Swapping side chains on a minibinder against an RlpA-like barrel protein

The target was an RlpA-like double-psi beta-barrel domain-containing protein from Actinomycetota, and the sequence used may represent just one of its domains.

Target sequence: MLAVAVAVFVAHRHRHHLVLPAGAGPWYGALAAAFSPAGRTVCGVKVGIDTVGVGHQQLPCGVRLYVRFGDRTVLTNVIDRGDVPPGRGLNLTPKLAELLGVEGTQRVEWRFTR

The starting design was a helical minibinder of 94 residues: SRKEKKLDFIEKMIEAGKLLLKHAKTEEERNAAKFIIEAGLHHREAVEPDKIYVNKQFKNLVKKFDSVAKERGDVDTKKILTQKEIDDMIKLLS

Modelled complex:
Amino acid sequence: MLAVAVAVFVAHRHRHHLVLPAGAGPWYGALAAAFSPAGRTVCGVKVGIDTVGVGHQQLPCGVRLYVRFGDRTVLTNVIDRGDVPPGRGLNLTPKLAELLGVEGTQRVEWRFTR
Amino acid sequence: SRKEKKLDFIEKMIEAGKLLLKHAKTEEERNAAKFIIEAGLHHREAVEPDKIYVNKQFKNLVKKFDSVAKERGDVDTKKILTQKEIDDMIKLLS
């Protein structure tokens, strides 16, 4: 399942305010910034201009996450597990950073989809 | 095998998270425990289970917990978790 198609599902639900599944775990805070990996990631993903995804050192490839910043929430997945600077929890593809409105290094929130 | 060792580590990670959750006293400790459990569950189901990237403090926590759990069968997390280990675990999720 590709993460690119999922923002439409969440946006459809936003007509009446954001509603996420009840019983879901907490929102985790993380410092996040755009990254541009060369070549394929360790998850086998080649990051292009339209690629939406995150890098996370502790989660396996393909894990689905909601990521939010301000009033925007995007459902995406882990596409890289490479190094992240100490204290930063999340790398964003350039397209994901654009969709969220993240410039530079910002504190975002993320959660598992369950 | 290497795969079997990684799955054993993942199971210990999940069990450590469950015990941390049971004994957690703060929201930060509960959230760290929930992250450890969910991360472990996702690693167990991952297509490529051979790759586990965890920091040193997390590995030390799991080893200490596993050792105490094997000796006692029931674990007082205060005896296996130093304040530094708790703080490092919280930073993992920041």

The site on the target combined strand residues, including Tyr28, His56, Val63, Arg81, Trp110 and Phe112, with the loop residues Pro26, Gln58, Leu59 and Pro60. The binder's second helix lay across this largely aromatic and aliphatic surface. The structures and binding effects described here came from a prediction model, so they are plausible estimates and were never measured. Each variant was made from the running best, the top-ranked design up to that point.

1. Swapping A39F, A46E and L93N together gave a variant that ranked worse than the start. Binder Ala39 had only grazed target Leu59 and Phe112, while binder Ala46 had rested on target Pro60 and binder Leu93 on target Tyr28. The variant could not be placed reliably on the target. Crowding at position 39 or polar groups at the other sites could have been responsible, but their effects could not be separated.

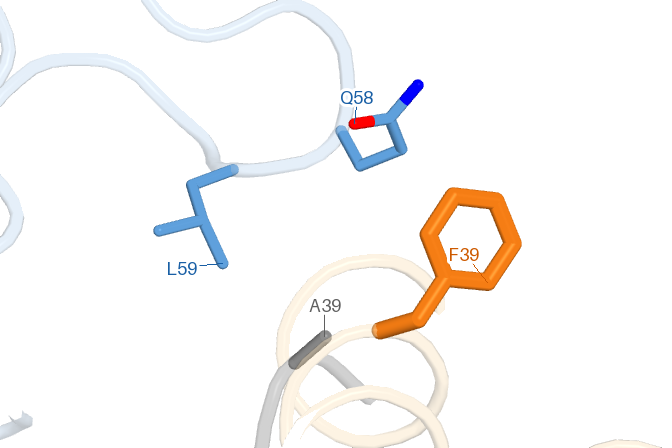
A39F near target Gln58 and Leu59, with the variant laid onto the earlier pose, the old side chain in gray, the new one in orange and target residues in blue. In every panel, a dashed line is a polar contact in that particular model; only those that persist from model to model count as bonds in the text.

2. With K34L, in helix 2, predicted binding improved. The binder's lysine had only brushed target Pro26 and Tyr28, whereas the leucine settled against Pro26. A branched hydrocarbon probably suited the nonpolar proline ring better than a flexible, charged chain did. This variant became the running best.

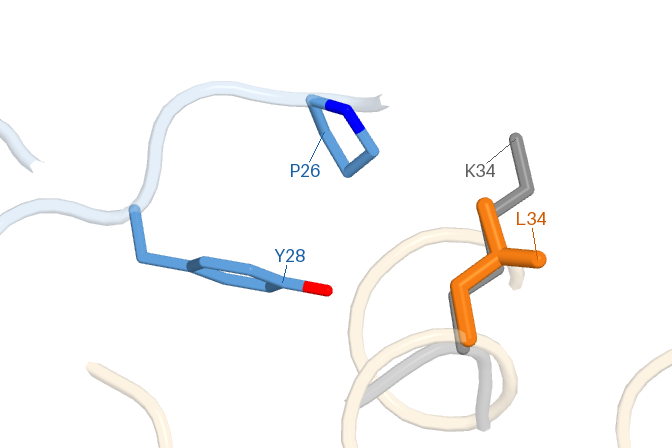
K34L beside target Pro26 and Tyr28.

3. The helix 2 swaps E38L, H42V and H43A sent computed binding sharply down. Binder Glu38 had lain against target Phe112, and binder His42 against target Pro60, Val63 and Phe112. Binder His43 had touched target Pro60 and hydrogen-bonded to the backbone of target Gln58. No dependable pose remained, perhaps because valine and alanine lacked the reach of the histidines, though no single swap could be blamed.

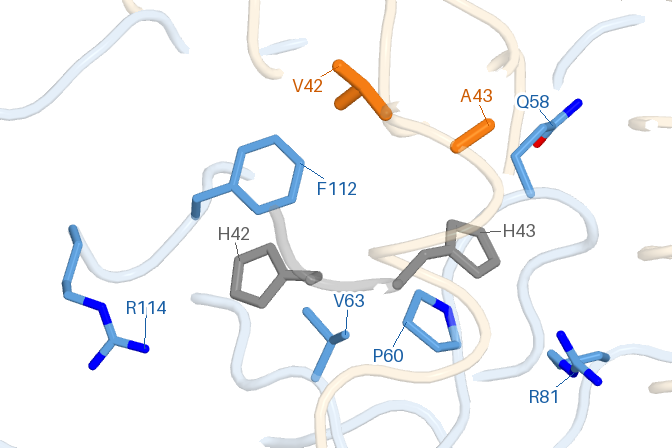
H42V and H43A overlaid on the earlier pose, near target Gln58, Pro60, Val63 and Phe112.

4. E38I alone ranked far worse than the running best. Binder Glu38 had leaned on target Phe112, and with isoleucine the binder's placement became uncertain. A nonpolar side chain would ordinarily suit an aromatic neighbor, so that contact did not explain the loss.

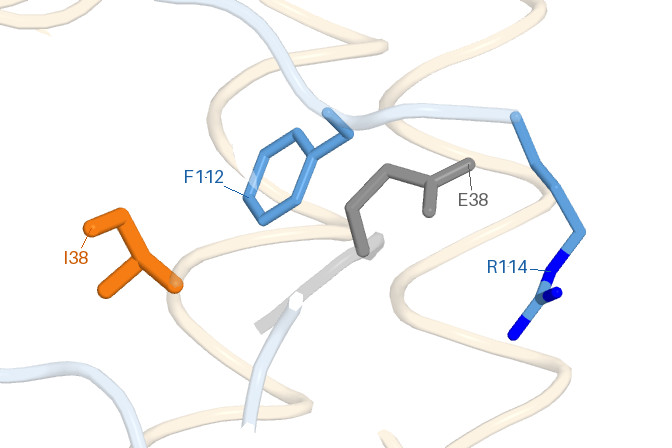
E38I overlaid on the earlier pose, with target Phe112 and Arg114.

5. L92T, in helix 4, greatly reduced predicted binding. The backbone of binder Leu92 had hydrogen-bonded to target Arg88, and the variant had no trustworthy pose. Threonine offers the same backbone groups, so the cause may have been indirect, such as its poorer fit in a helix.

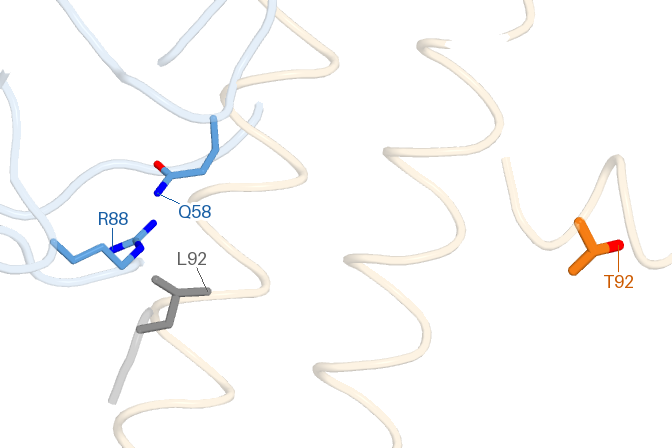
L92T overlaid on the earlier pose, with target Gln58 and Arg88.

6. After N31D, in helix 2, computed binding went down steeply. Binder Asn31 had sat against target Pro26, and the new complex could not be modelled with confidence. Aspartate is nearly the same shape as asparagine, which suggests that the added charge or the loss of the amide's hydrogen-bond donor mattered.

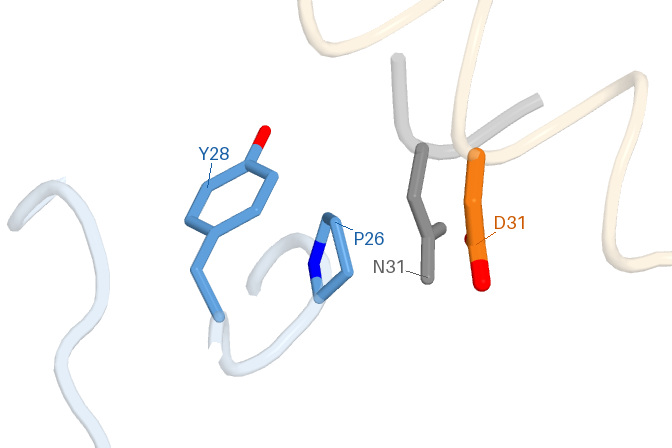
N31D overlaid on the earlier pose, beside target Pro26 and Tyr28.

7. The H43D variant ranked far worse. Binder His43 had supplied a hydrogen bond to the backbone of target Gln58 and a ring against target Pro60, and no clear pose emerged without it. Aspartate is short and normally cannot donate a hydrogen bond from its side chain, so it probably filled neither role well.

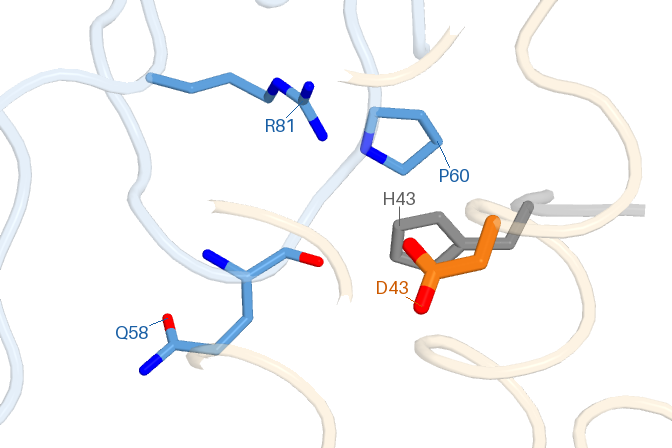
H43D overlaid on the earlier pose, near target Gln58, Pro60 and Arg81.

8. F35S, in helix 2, left predicted binding much reduced. Binder Phe35 had nestled among target Tyr28, His56 and Trp110, with its backbone hydrogen-bonded to Tyr28. The serine variant found no convincing placement, presumably because a small hydroxyl side chain left this aromatic cluster unfilled.

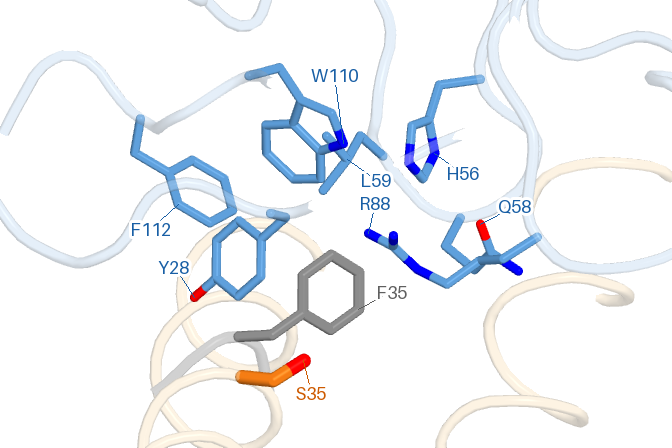
F35S overlaid on the earlier pose, among target Tyr28, His56, Trp110 and Phe112.

9. With E38S, computed binding fell a long way. Binder Glu38 had been in contact with target Phe112, and the variant's pose was too uncertain to interpret. Serine, like isoleucine, removes the charge and is less favorable in a helix than glutamate, and either effect might have mattered in this version of the binder.

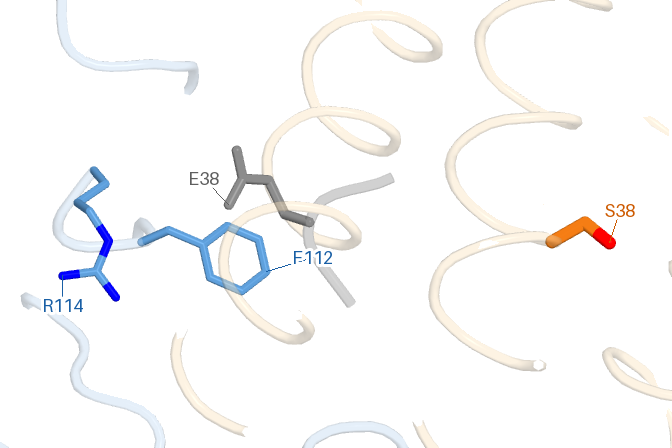
E38S overlaid on the earlier pose, with target Phe112 and Arg114.

10. A variant combining N31A, F35L and A39P ranked far worse. The swaps shortened the binder side chain on target Pro26, removed the ring beside target Tyr28, His56 and Trp110, and put proline near target Leu59. No reliable pose resulted. Proline may have distorted helix 2, although its effect was not isolated.

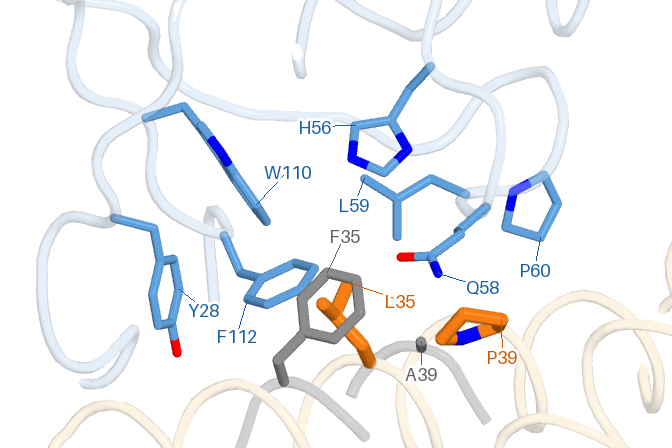
F35L and A39P with target Tyr28, His56, Leu59, Trp110 and Phe112.

11. S94Q, at the binder's C-terminus, reduced predicted binding. The serine had made only glancing contact with target Gly29, Ala30, Arg88 and Arg107, and the glutamine variant could not be placed with confidence. Such faint contacts offered no clear explanation.

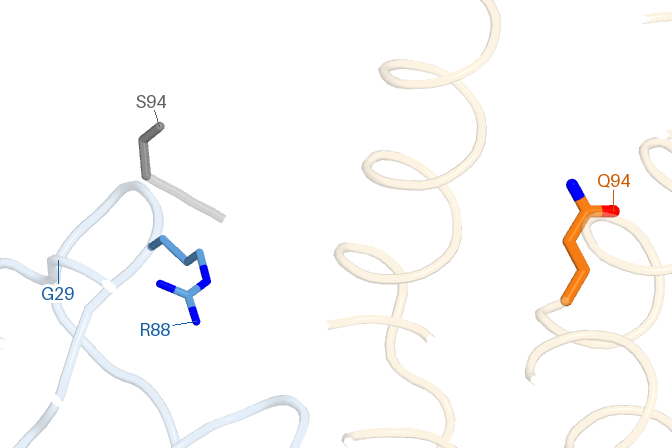
S94Q overlaid on the earlier pose, near target Gly29 and Arg88.

12. N31L drove computed binding far down. Leucine might have been expected to take over the contact between binder Asn31 and target Pro26, yet the pose became uncertain. Together with N31D, this suggested that the position favored a neutral polar amide over either a charge or a hydrocarbon.

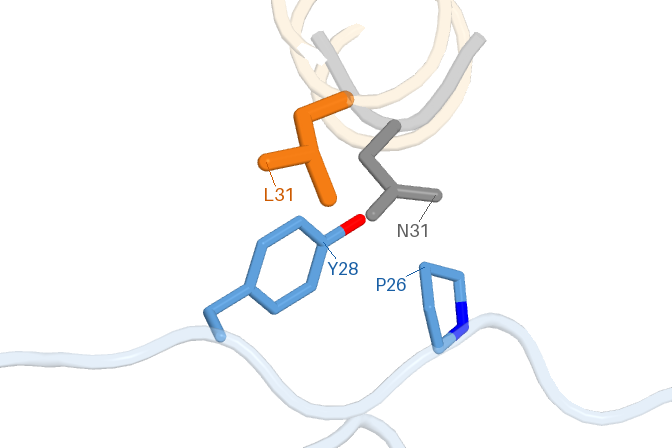
N31L beside target Pro26 and Tyr28.

13. Together, N31D, H43R and Y53N ranked far worse. Binder Asn31 had met target Pro26, binder His43 had engaged target Gln58 and Pro60, and Tyr53, in a binder loop, had rested on target Gln57 and Arg81. The variant lacked a dependable pose. N31D had been very costly alone, so little could be learned about the other swaps.

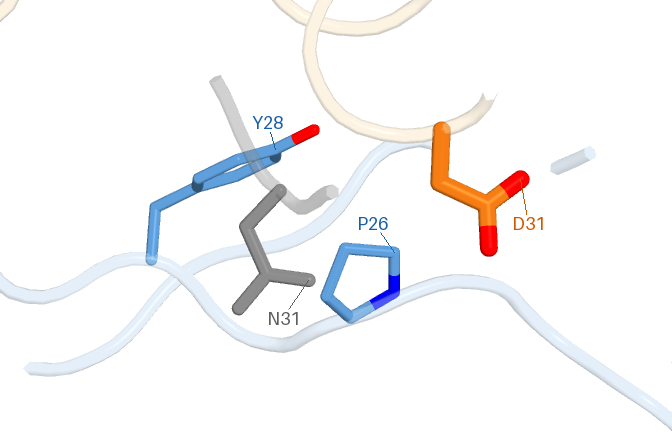
N31D in the combined variant, overlaid on the earlier pose beside target Pro26 and Tyr28.

14. H43Y greatly improved predicted binding. Binder Tyr43 kept the hydrogen bond to the backbone of target Gln58 and the contact with Pro60, and it also lay against target Gln58 and Leu59. The larger ring probably covered this loop more fully while preserving the polar link. The pose shifted: binder Tyr53 moved from target Arg81 to Val42 and Cys61, and binder Lys56 came near the like-charged Arg81. Binder Ala46 left target Pro60, and binder Lys51 lost its backbone hydrogen bond to Arg81. The new running best carried K34L and H43Y.

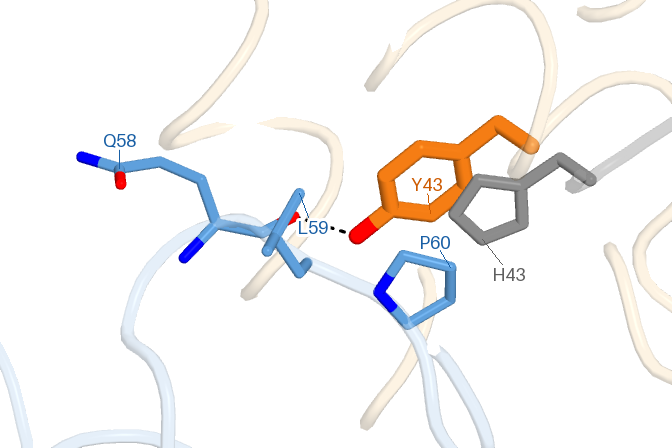
H43Y with target Gln58, Leu59 and Pro60, the old binder laid onto the new pose.

15. With N31K, H42L and V54D, computed binding dropped heavily. In the running best, binder Asn31 touched target Pro26 and hydrogen-bonded through its backbone to target Tyr28. Binder His42 lay against target Pro60, Val63, Phe112 and Arg114, hydrogen-bonding to the last, while Val54 in the binder's loop had no lasting target contact. The variant had no clear pose. The swaps at 31 and 42 seemed the likelier causes, but neither was tested alone.

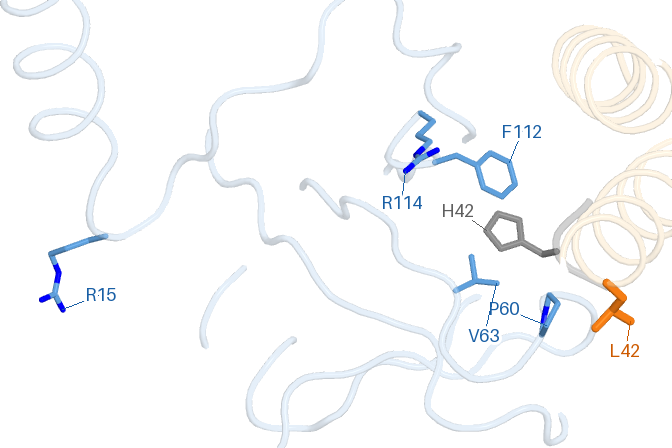
H42L among target Pro60, Val63, Phe112 and Arg114.

16. The variant with E38I, L41K and Q57S ranked better. Binder Ile38 gave up the glutamate's salt bridge and packing with target Arg114, stayed on Phe112 and reached target Ala24. Binder position 41 had no persistent target contact before or after. In helix 3, binder Ser57 still touched target Gln58 but lost the glutamine's contact with target Arg81 and its hydrogen bond to the backbone of target Leu59. Elsewhere, binder His42 gained a hydrogen bond to the backbone of Arg114, and binder Leu61 parted from Gln58. Since E38I alone had ranked far worse, its effect apparently depended on the accompanying swaps or on the pose adopted with Tyr43. All three swaps passed into the running best.

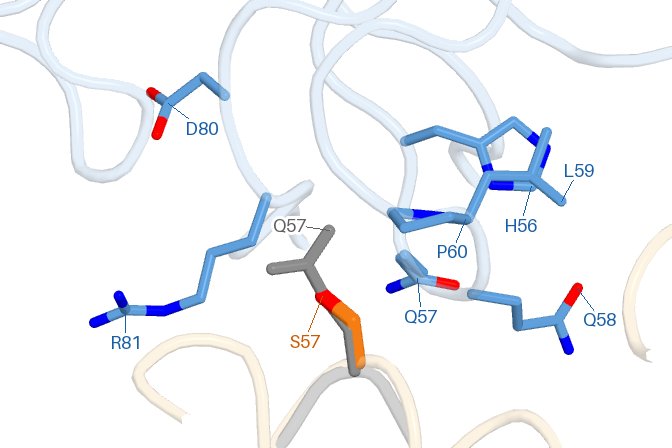
The binder's Q57S near target Gln58, Leu59 and Arg81.

17. S57W reduced predicted binding. Where binder Ser57 had touched only target Gln58, tryptophan also reached target Val42, Cys43, Gln57, Cys61, Asp80 and Arg81, and hydrogen-bonded to the backbone of target His56. The added contacts did not account for the outcome, though burying polar target groups under a bulky ring may have carried a cost.

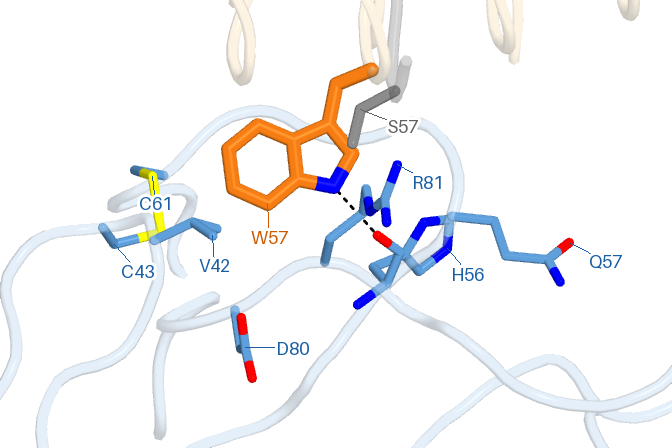
The binder's S57W among target Val42, Cys43, His56, Gln57, Cys61, Asp80 and Arg81.

18. F35I ranked far worse than the running best. Binder Ile35 still met target Tyr28 and Trp110, but lost the phenylalanine's contacts with target His56, Gln58, Leu59 and Phe112 and its backbone hydrogen bond to Tyr28. The pose shifted, separating binder Asn31 from target Pro26 and Tyr28, and binder Ile38 from target Ala24. Taken with F35S, this implied that the pocket favored a broad, flat ring and that being hydrophobic was not enough.

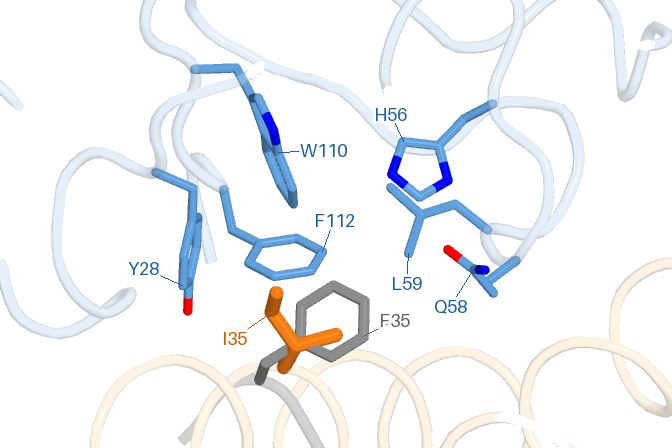
F35I among target Tyr28, His56, Gln58, Leu59, Trp110 and Phe112.

The best design overall was variant 16, carrying K34L, E38I, L41K, H43Y and Q57S. It ranked far better than the start, and its interface was predicted with confidence.

Final sequence: SRKEKKLDFIEKMIEAGKLLLKHAKTEEERNAALFIIIAGKHYREAVEPDKIYVNKSFKNLVKKFDSVAKERGDVDTKKILTQKEIDDMIKLLS

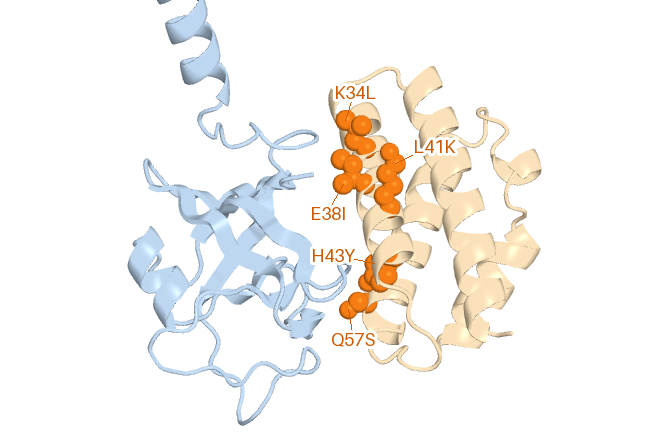
The whole final complex, with the target in pale blue, the binder in pale orange and the side chains that differ from the start as orange spheres.

Against this target, the predictions favored an interface carried by the binder's helix 2. They preferred phenylalanine at 35, in the pocket around target Tyr28, His56 and Trp110, and tyrosine at 43, covering target Gln58 to Pro60 while hydrogen-bonding to that loop's backbone. Beside target Pro26, they favored the neutral amide of asparagine at 31 and a nonpolar leucine at 34. Binder His42 spanned target Pro60, Val63, Phe112 and Arg114 and looked worth keeping, although it was only ever replaced alongside other swaps. Position 38 lay on target Phe112, where isoleucine was accepted only in the later, combined variant.

Around this core, the final model had salt bridges from binder Glu45 to target Arg114 and from binder Lys56 to target Asp83. Binder Tyr53 rested on target Val42 and Cys61, and binder Ser57 and Asn60 on target Gln58. The predictions disfavored serine or isoleucine at binder position 35, aspartate or leucine at 31, aspartate at 43, serine at 38, and the C-terminal swaps L92T and S94Q. At 57 they preferred a small serine to a bulky tryptophan, even though the tryptophan touched more of the target.